A nanobody against a DUF3224 domain-containing protein

A histidine sat in a loop at one side of this site, offering a partner both a ring to lean on and a backbone to hydrogen-bond with. It belonged to our target, a DUF3224 domain-containing protein from the Terrabacteria group, and our binder was a nanobody of 113 residues. Every structure here was computed, and every verdict on binding came from assessing those modelled interfaces, with nothing measured.

The target sequence: MCVCHTYSRVMTTTTELKLQIGSWDENPYREFDDGRKFTRAEVALADADAGLQASYEGLMFYAADGTSSYVTLMQITGTLDGRSGSFVLTGSGNYDGTTAAGESRIVPGSGTGELAGISGSASSSSTHEDYPVMPLTLQYDLG

The starting nanobody: QVQLVESGGGLVQPGRSLRLSCAASGYTLSKKLVAWYRQAPGKQRELVASINGRGGTKYADSVKGRFTISRDNGKNTVYLQMNSLKPEDTAVYYCNVFLDNYWGQGTQVTVSS

Folding the sequences together gives this model.
């Protein structure tokens, strides 16, 4: 007799966002003689077609060669696939000299309004060619 | 060692033009997101113009129609052509490679009668 593990099917929705950068305020707060530095970024974005606004803070570490690693908190507010509310993403990423790529997860309990109980993850990949657009692929479940 | 060097600033009367240059050494500006920022005394640094890796440009509303950003890959240089200068354009102008967060030391532009 074969014993098989059956996983419950998770219903996820994938939404592609094209967040338009409206402002990017980034300032160093620690610099080293060899060209490394820490910065803090505050960024405002919107996807007007999707009816969403986003804001995020990032802590950035730049290596001397201009590559970086960073951590982020992003709040998304507005209407997601017909449901109004807000939620928070926490994440990290790297810039390798060509591509900035990162992954994030929805902070448990951060959903409000019709987005209460939202869970999921997001990813982003962008280059010098994408500005002022920051692409974001969101995978989420409300149930 | 990466260096960005701005040049072309100076003292000019209102209505005149200046062309700023940002020359890079140790780094290739072709296909990079390059921006010009400015900072007036006592004010926050603000984005003036950018040119992305595909050549797409973006301008602050206060300079749109007067300033033009461009790139000469043969000289590894990005330019800011500033026409119809006004006293409110007075600032130190900085060149920046956005994703790498490289900055130059800046060049002073002063517009006064």
């Amino acid at each position: 007799m074969c014993v098989c593990h059956t996983y419950s099917r998770v219903m996820t929705t994938t939404t592609e966002l094209k967040l338009q950068i409206g402002s990017w305020d980034e300032n160093p707060y620690r610099e080293f003689d060899d060209g490394r530095k820490f910065t803090r970024a505050e960024v405002a974005l919107a996807d007007a077609d999707a009816g969403l606004q986003a804001s995020y803070e990032g802590l950035m570490f730049y290596a001397a060669d201009g590559t970086s690693s960073y951590v982020t908190l992003m709040q998304i507010t507005g209407t997601l696939d017909g449901r109004s509310g807000s939620f928070v993403l926490t994440g990290s990423g790297n810039y390798d000299g060509t591509t900035a790529a990162g992954e994030s997860r929805i902070v448990p309990g951060s959903g409000t309004g019709e987005l209460a109980g939202i869970s999921g993850s997001a990813s982003s990949s962008s280059t010098h060619e994408d500005y002022p657009v920051m692409p974001l692929t969101l995978q989420y479940d409300l149930g | 060692q990466v260096q960005l060097v701005e040049s072309g600033g100076g003292l000019v009367q209102p209505g005149r033009s200046l062309r700023l240059s940002c020359a890079a050494s140790g780094y290739t500006l072709s296909k990079k997101l390059v921006a010009w920022y400015r900072q007036a005394p006592g004010k926050q640094r603000e984005l003036v113009a950018s040119i992305n890796g595909r050549g797409g440009t973006k301008y602050a509303d206060s300079v749109k129609g007067r300033f033009t950003i461009s790139r000469d890959n043969g000289k590894n240089t990005v330019y800011l052509q500033m026409n119809s200068l006004k006293p409110e354009d007075t600032a130190v102008y900085y060149c920046n490679v956005f994703l790498d967060n490289y900055w130059g030391q800046g060049t002073q532009v002063t517009v006064s009668s």

Numbering ran sequentially along each chain, without an antibody scheme. The histidine was the target's H128, and it shared its loop with E129, Y131 and P132. At the start, the nanobody's CDR1 and CDR2 gathered around that loop, while CDR3 reached across to the target's W24, K37, Y62 and Y95. Each mutant was built on the best design so far, the baseline, and compared with it.

1. The first mutant combined K31→R in CDR1 with L99→I and D100→T in CDR3, and it was a far poorer predicted binder. The nanobody's K31 had only grazed the target's H128, but L99 had rested against the target's Y95, T127 and H128, and D100 had hydrogen-bonded to that same tyrosine. The mutant could not be placed on the target with confidence. Isoleucine and threonine both branch next to the backbone, which may have disturbed CDR3, but no single edit could be blamed. The baseline stayed.

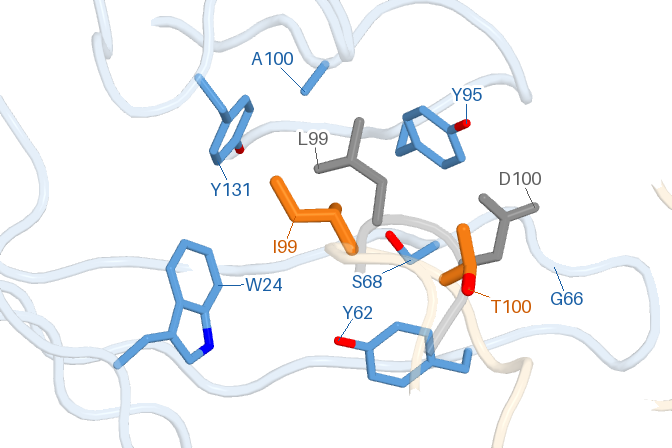
L99→I and D100→T near the target's Y62, Y95 and A100, with old side chains in gray, new ones in orange and target residues in blue. Only one of the repeated predictions is pictured each time, with dashes for its possible hydrogen bonds; the discussion ignores those that don't recur across predictions.

2. With K31→H, S50→I and Y102→H, predicted affinity was much lower. The nanobody's position 31 remained peripheral, and its new I50 in CDR2 picked up contact with the target's P132. The visible loss was in CDR3, where Y102 had hydrogen-bonded to the backbone of the target's D65 and G66, and histidine hardly reached them. The shorter side chain plausibly failed to span that gap, though its effect was not isolated. We kept the starting design.

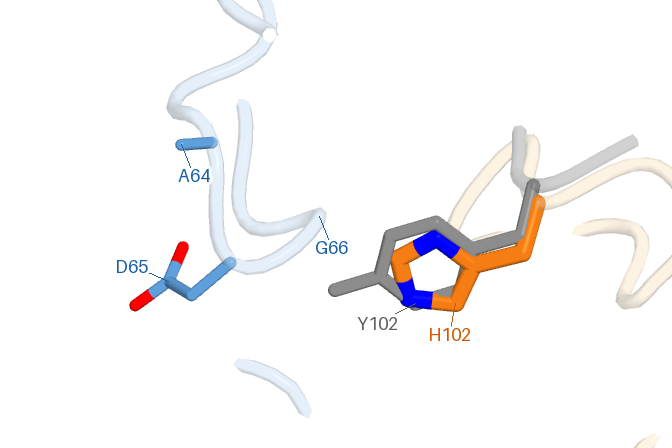
Y102→H beside the target's A64, D65 and G66.

3. Three tyrosines came in together, L33→Y, G53→Y and V97→Y, one in each CDR, and they were expected to hurt badly. The nanobody's L33 and G53 had both made backbone hydrogen bonds to the target's H128, with V97 just brushing it. No reliable pose emerged afterwards. Three large rings probably crowded a place where the chains had approached closely, and the edits were dropped.

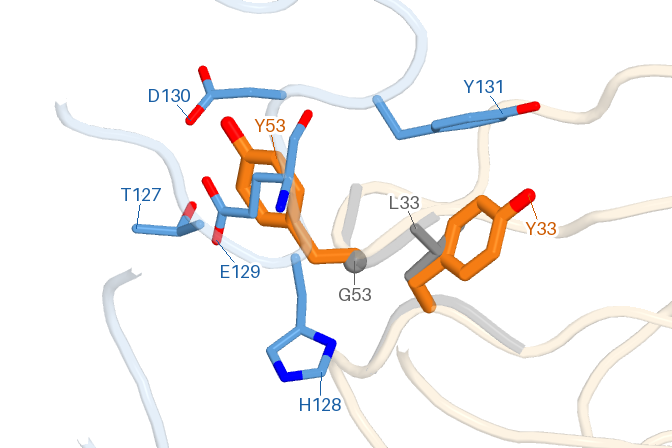
L33→Y and G53→Y, overlaid on the earlier design's pose, near the target's H128, E129 and Y131.

4. Pairing K58→Y in CDR2 with F98→Y in CDR3 gave a better predicted binder. The nanobody's K58 had hydrogen-bonded to the backbone of the target's I21; tyrosine bonded to Q20 instead and kept the contact with P132. The nanobody's Y98 still lay against the target's W24, and added contact with Y131 and a backbone hydrogen bond to H128. The pose shifted as well. The nanobody's K32, N52 and G53 gave up contacts with the histidine loop, while its A35 and framework Y37 engaged the target's Y131, and Y37 also met W24. A more extensive aromatic cluster was a reasonable explanation, with credit shared between the edits. This became the baseline.

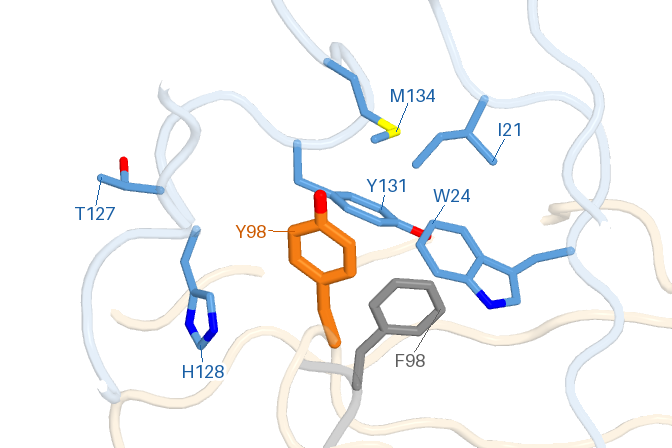
F98→Y among the target's I21, W24, H128 and Y131.

5. L33→S and D100→F together were predicted to be harmless, but no improvement. The nanobody's S33 kept leucine's contacts with the target's H128 and Y131 and added hydrogen bonds to H128, and its K32 and G53 returned to that histidine. Meanwhile F100 lost aspartate's hydrogen bond to the target's Y95 and found no stable partner, and the nanobody's L47 left the target's Y131. Gains and losses may have cancelled. The baseline did not change.

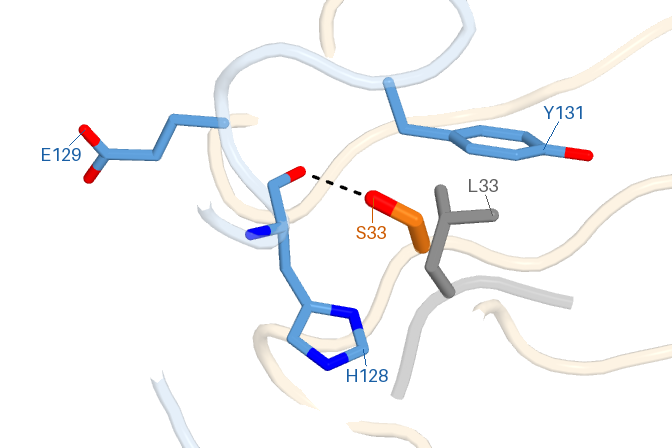
L33→S next to the target's H128, E129 and Y131.

6. A single CDR2 edit, N52→G, was predicted to be very harmful. The asparagine had made only glancing contact with the target's E129, and glycine made none that lasted. So small a loss did not explain the result. Perhaps glycine left CDR2 too flexible. The asparagine stayed.

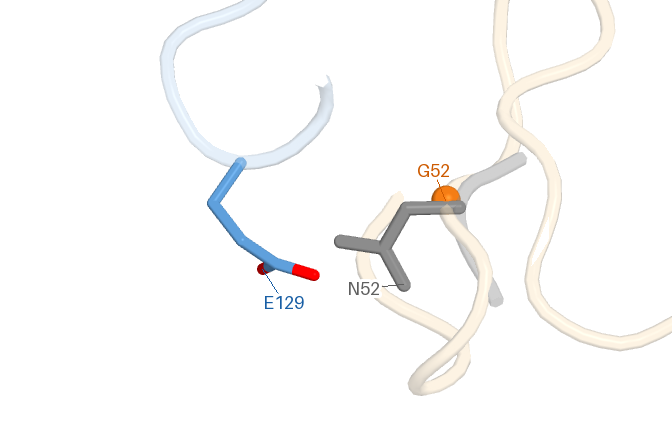
N52→G near the target's E129.

7. Predicted affinity fell steeply with Y58→F and L99→V. In the baseline, the nanobody's Y58 had bonded to the target's Q20 and lain against P132, while its L99 had contacted the target's Y95 and A100. The mutant had no trustworthy pose. One edit removed a hydroxyl and the other shortened a hydrophobic side chain, and this mutant alone could not separate them. Neither was kept.

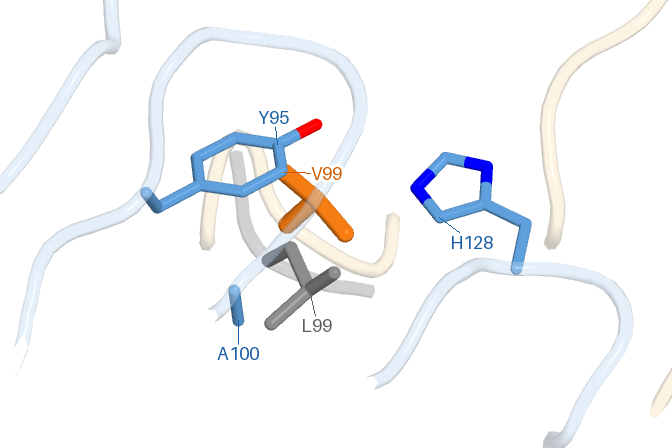
L99→V, overlaid on the earlier design's pose, near the target's Y95, A100 and H128.

8. Two acidic edits, N52→D and L99→E, made a poorer predicted binder. The nanobody's D52 had no lasting contact, and may have been repelled by the target's E129. Its E99 still touched the target's Y95 and gained a hydrogen bond to H128, but lost A100. Nearby, the nanobody's N101 gained a bond to the target's E26, while its Y98 came off W24 and its D100 stopped bonding to Y95. New polar bonds apparently did not repay the lost packing, and the baseline held.

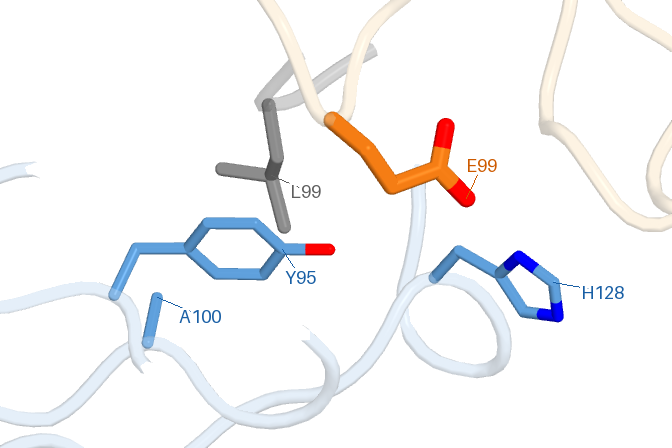
L99→E among the target's Y95, A100 and H128.

9. The combination of R54→Y, Y58→M and D100→Q was expected to hurt severely. It replaced three polar partners at once: the nanobody's R54 had formed a salt bridge with the target's E129, its Y58 had bonded to Q20, and its D100 to Y95. The prediction settled on no dependable pose, leaving the individual costs unknown. All three edits were discarded.

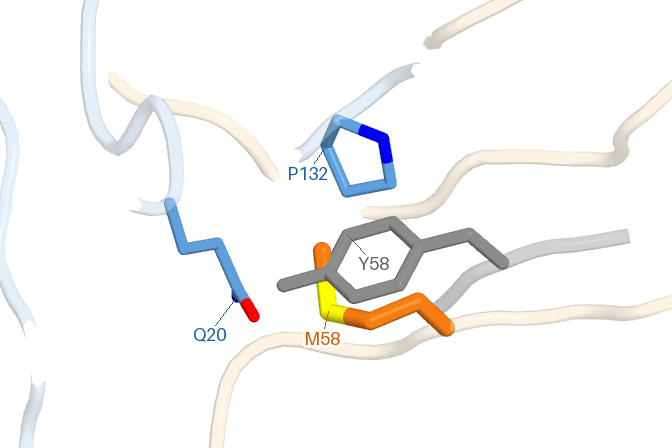
Y58→M beside the target's Q20 and P132.

10. Y58→M on its own also gave a much poorer predicted binder. Methionine still touched the target's P132 but lost the hydrogen bond to Q20, and the pose moved. The nanobody's A35 and Y37 lost their hold on the target's Y131, Y37 also left W24, and its K32, N52 and G53 recovered their starting contacts. This suggested that tyrosine at 58 had supported the newer arrangement, through either its ring or its hydroxyl. It remained in the baseline.

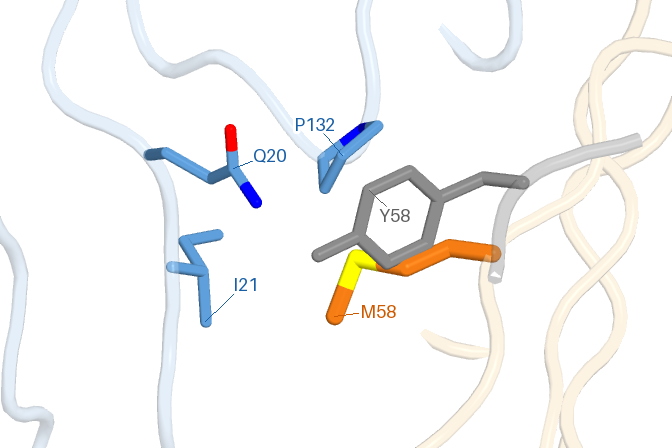
Y58→M with the target's Q20, I21 and P132.

11. With L99→V as the only edit, predicted affinity was far lower. Leucine had reached the target's Y95 and A100; with valine there was again no credible pose, so this edit could by itself have accounted for mutant 7. Isoleucine and glutamate had also appeared here only in poorer designs, albeit with other edits. The site seemed to suit leucine's particular shape, a nonpolar chain branching one carbon further out than valine's. We retained L99.

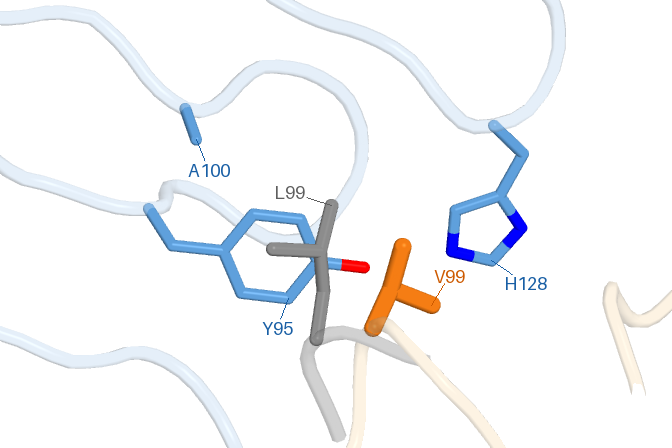
L99→V alone, superimposed on the earlier design's pose, with the target's Y95, A100 and H128.

12. R54→G with N101→R was predicted to be strongly harmful. Glycine removed the salt bridge to the target's E129. In CDR3, arginine kept the backbone hydrogen bond to the target's K37 but lost asparagine's packing against E26 and Y62. The nanobody's L47, L99 and D100 also lost contacts, with the target's I21, A100 and Y95 respectively. A long positive side chain beside a target lysine may have been awkward, although the CDR2 edit could equally have been responsible. The baseline stood.

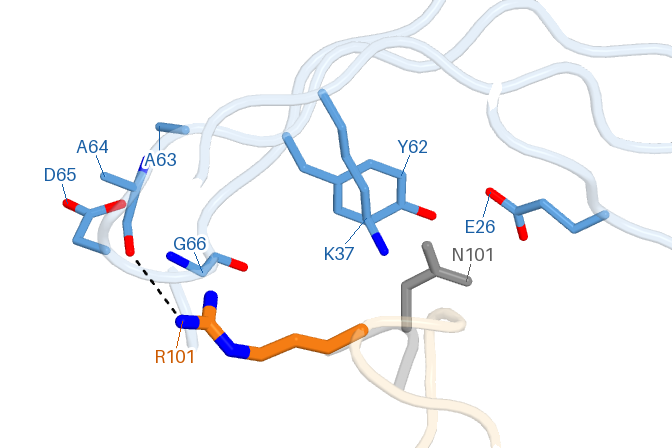
N101→R near the target's E26, K37 and Y62.

13. Together, N52→S, D100→T and N101→G were expected to help. The nanobody's S52 skimmed the target's E129 much as asparagine had. Its T100 gave up the bond to the target's Y95 and only brushed Y62 and G66, while G101 preserved the backbone bond to K37. The gain appeared next door, where the nanobody's framework W103 now packed against and hydrogen-bonded to the target's E26. Removing the side chain at 101 may have made room, though none of the three edits was isolated. The improvement came despite losing the nanobody's R54 salt bridge and its L47 contact with the target's I21. All three edits entered the baseline.

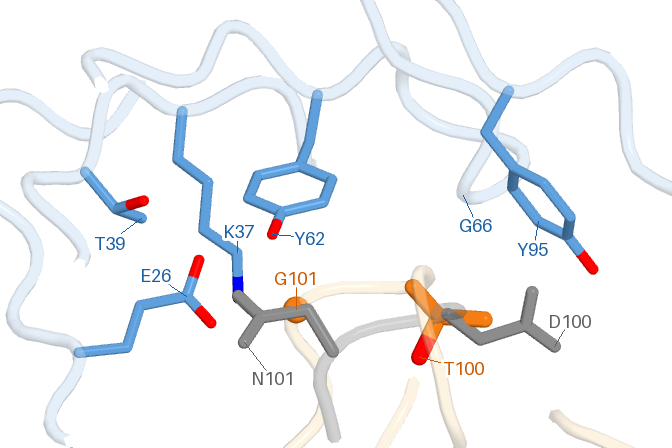
N101→G and D100→T near the target's E26, K37, Y62 and Y95.

14. Y58→F, now tried alone, left predicted affinity about the same. Phenylalanine lost the hydrogen bond to the target's Q20 but still packed against Q20 and P132. Set beside the methionine result, on an earlier baseline, this implied that the flat, rigid ring mattered more than the hydroxyl. With nothing gained, tyrosine stayed.

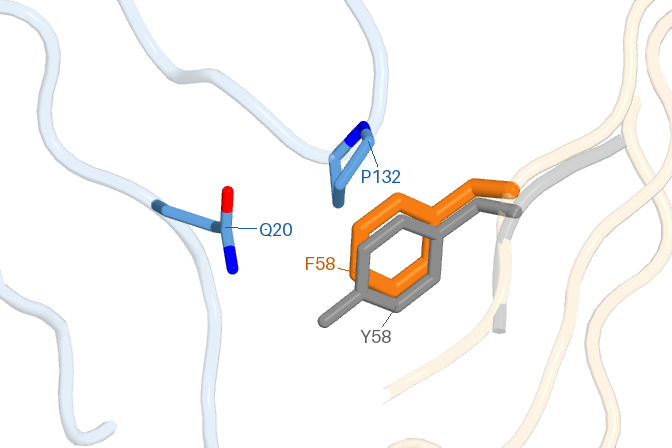
Y58→F against the target's Q20 and P132.

15. The CDR1 edit L33→G was predicted to be helpful. Leucine had packed against the target's H128 and Y131; glycine traded that for a backbone hydrogen bond to H128. The nanobody's K32 regained the histidine, its S52 settled against E129, and its L47 moved from the target's Y131 to P132. Losing bulk probably let CDR1 sit closer in this pose. Serine had drawn in similar contacts in mutant 5, where a second edit may have masked any benefit. Glycine was carried forward.

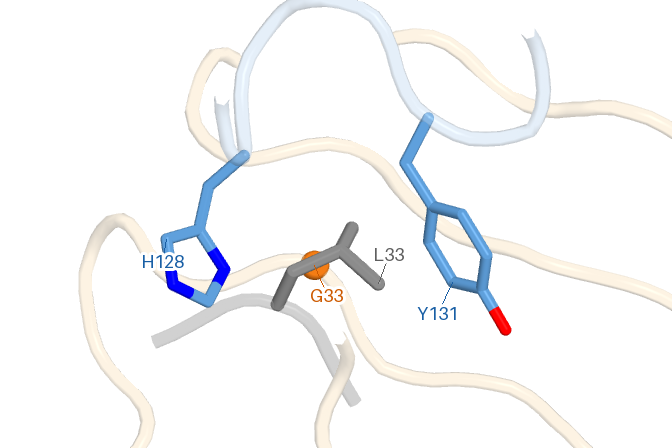
L33→G beside the target's H128 and Y131.

That mutant was the best overall, a far better predicted binder than the start, with a confidently modelled interface. It carried L33→G, N52→S, K58→Y, F98→Y, D100→T and N101→G.

The final nanobody: QVQLVESGGGLVQPGRSLRLSCAASGYTLSKKGVAWYRQAPGKQRELVASISGRGGTYYADSVKGRFTISRDNGKNTVYLQMNSLKPEDTAVYYCNVYLTGYWGQGTQVTVSS

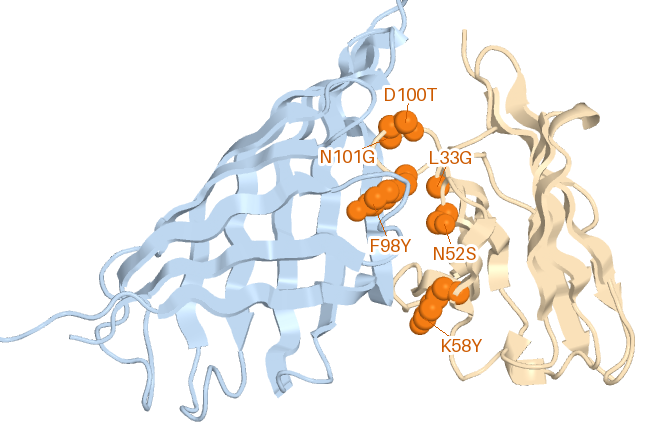
The whole final complex, with the target in pale blue, the nanobody in pale orange and the side chains that differ from the start as orange spheres.

What, then, did this target want? The predictions favored a close backbone approach to its H128, through glycines at the nanobody's 33 and 53, with serine at 52 and arginine at 54 facing its E129. They favored aromatic side chains around its W24 and Y131, supplied by the nanobody's Y37 and Y98, and another ring at 58 against its Q20 and P132. In CDR3, they favored leucine at 99 against the target's Y95 and A100, glycine at 101 bonding to K37, and tyrosine at 102 reaching the backbone of G66. The framework took part too, with the nanobody's R45 and L47 pairing backbone to backbone with the target's W24 and G22, and its W103 meeting E26.

The clearest things to avoid, each predicted to be costly on its own, were glycine at the nanobody's 52, methionine at 58 and valine at 99. Bulky rings crowded around the target's H128, acids at the nanobody's 52 and 99, and arginine at 101 also looked unfavorable, though they were only ever tested in combination.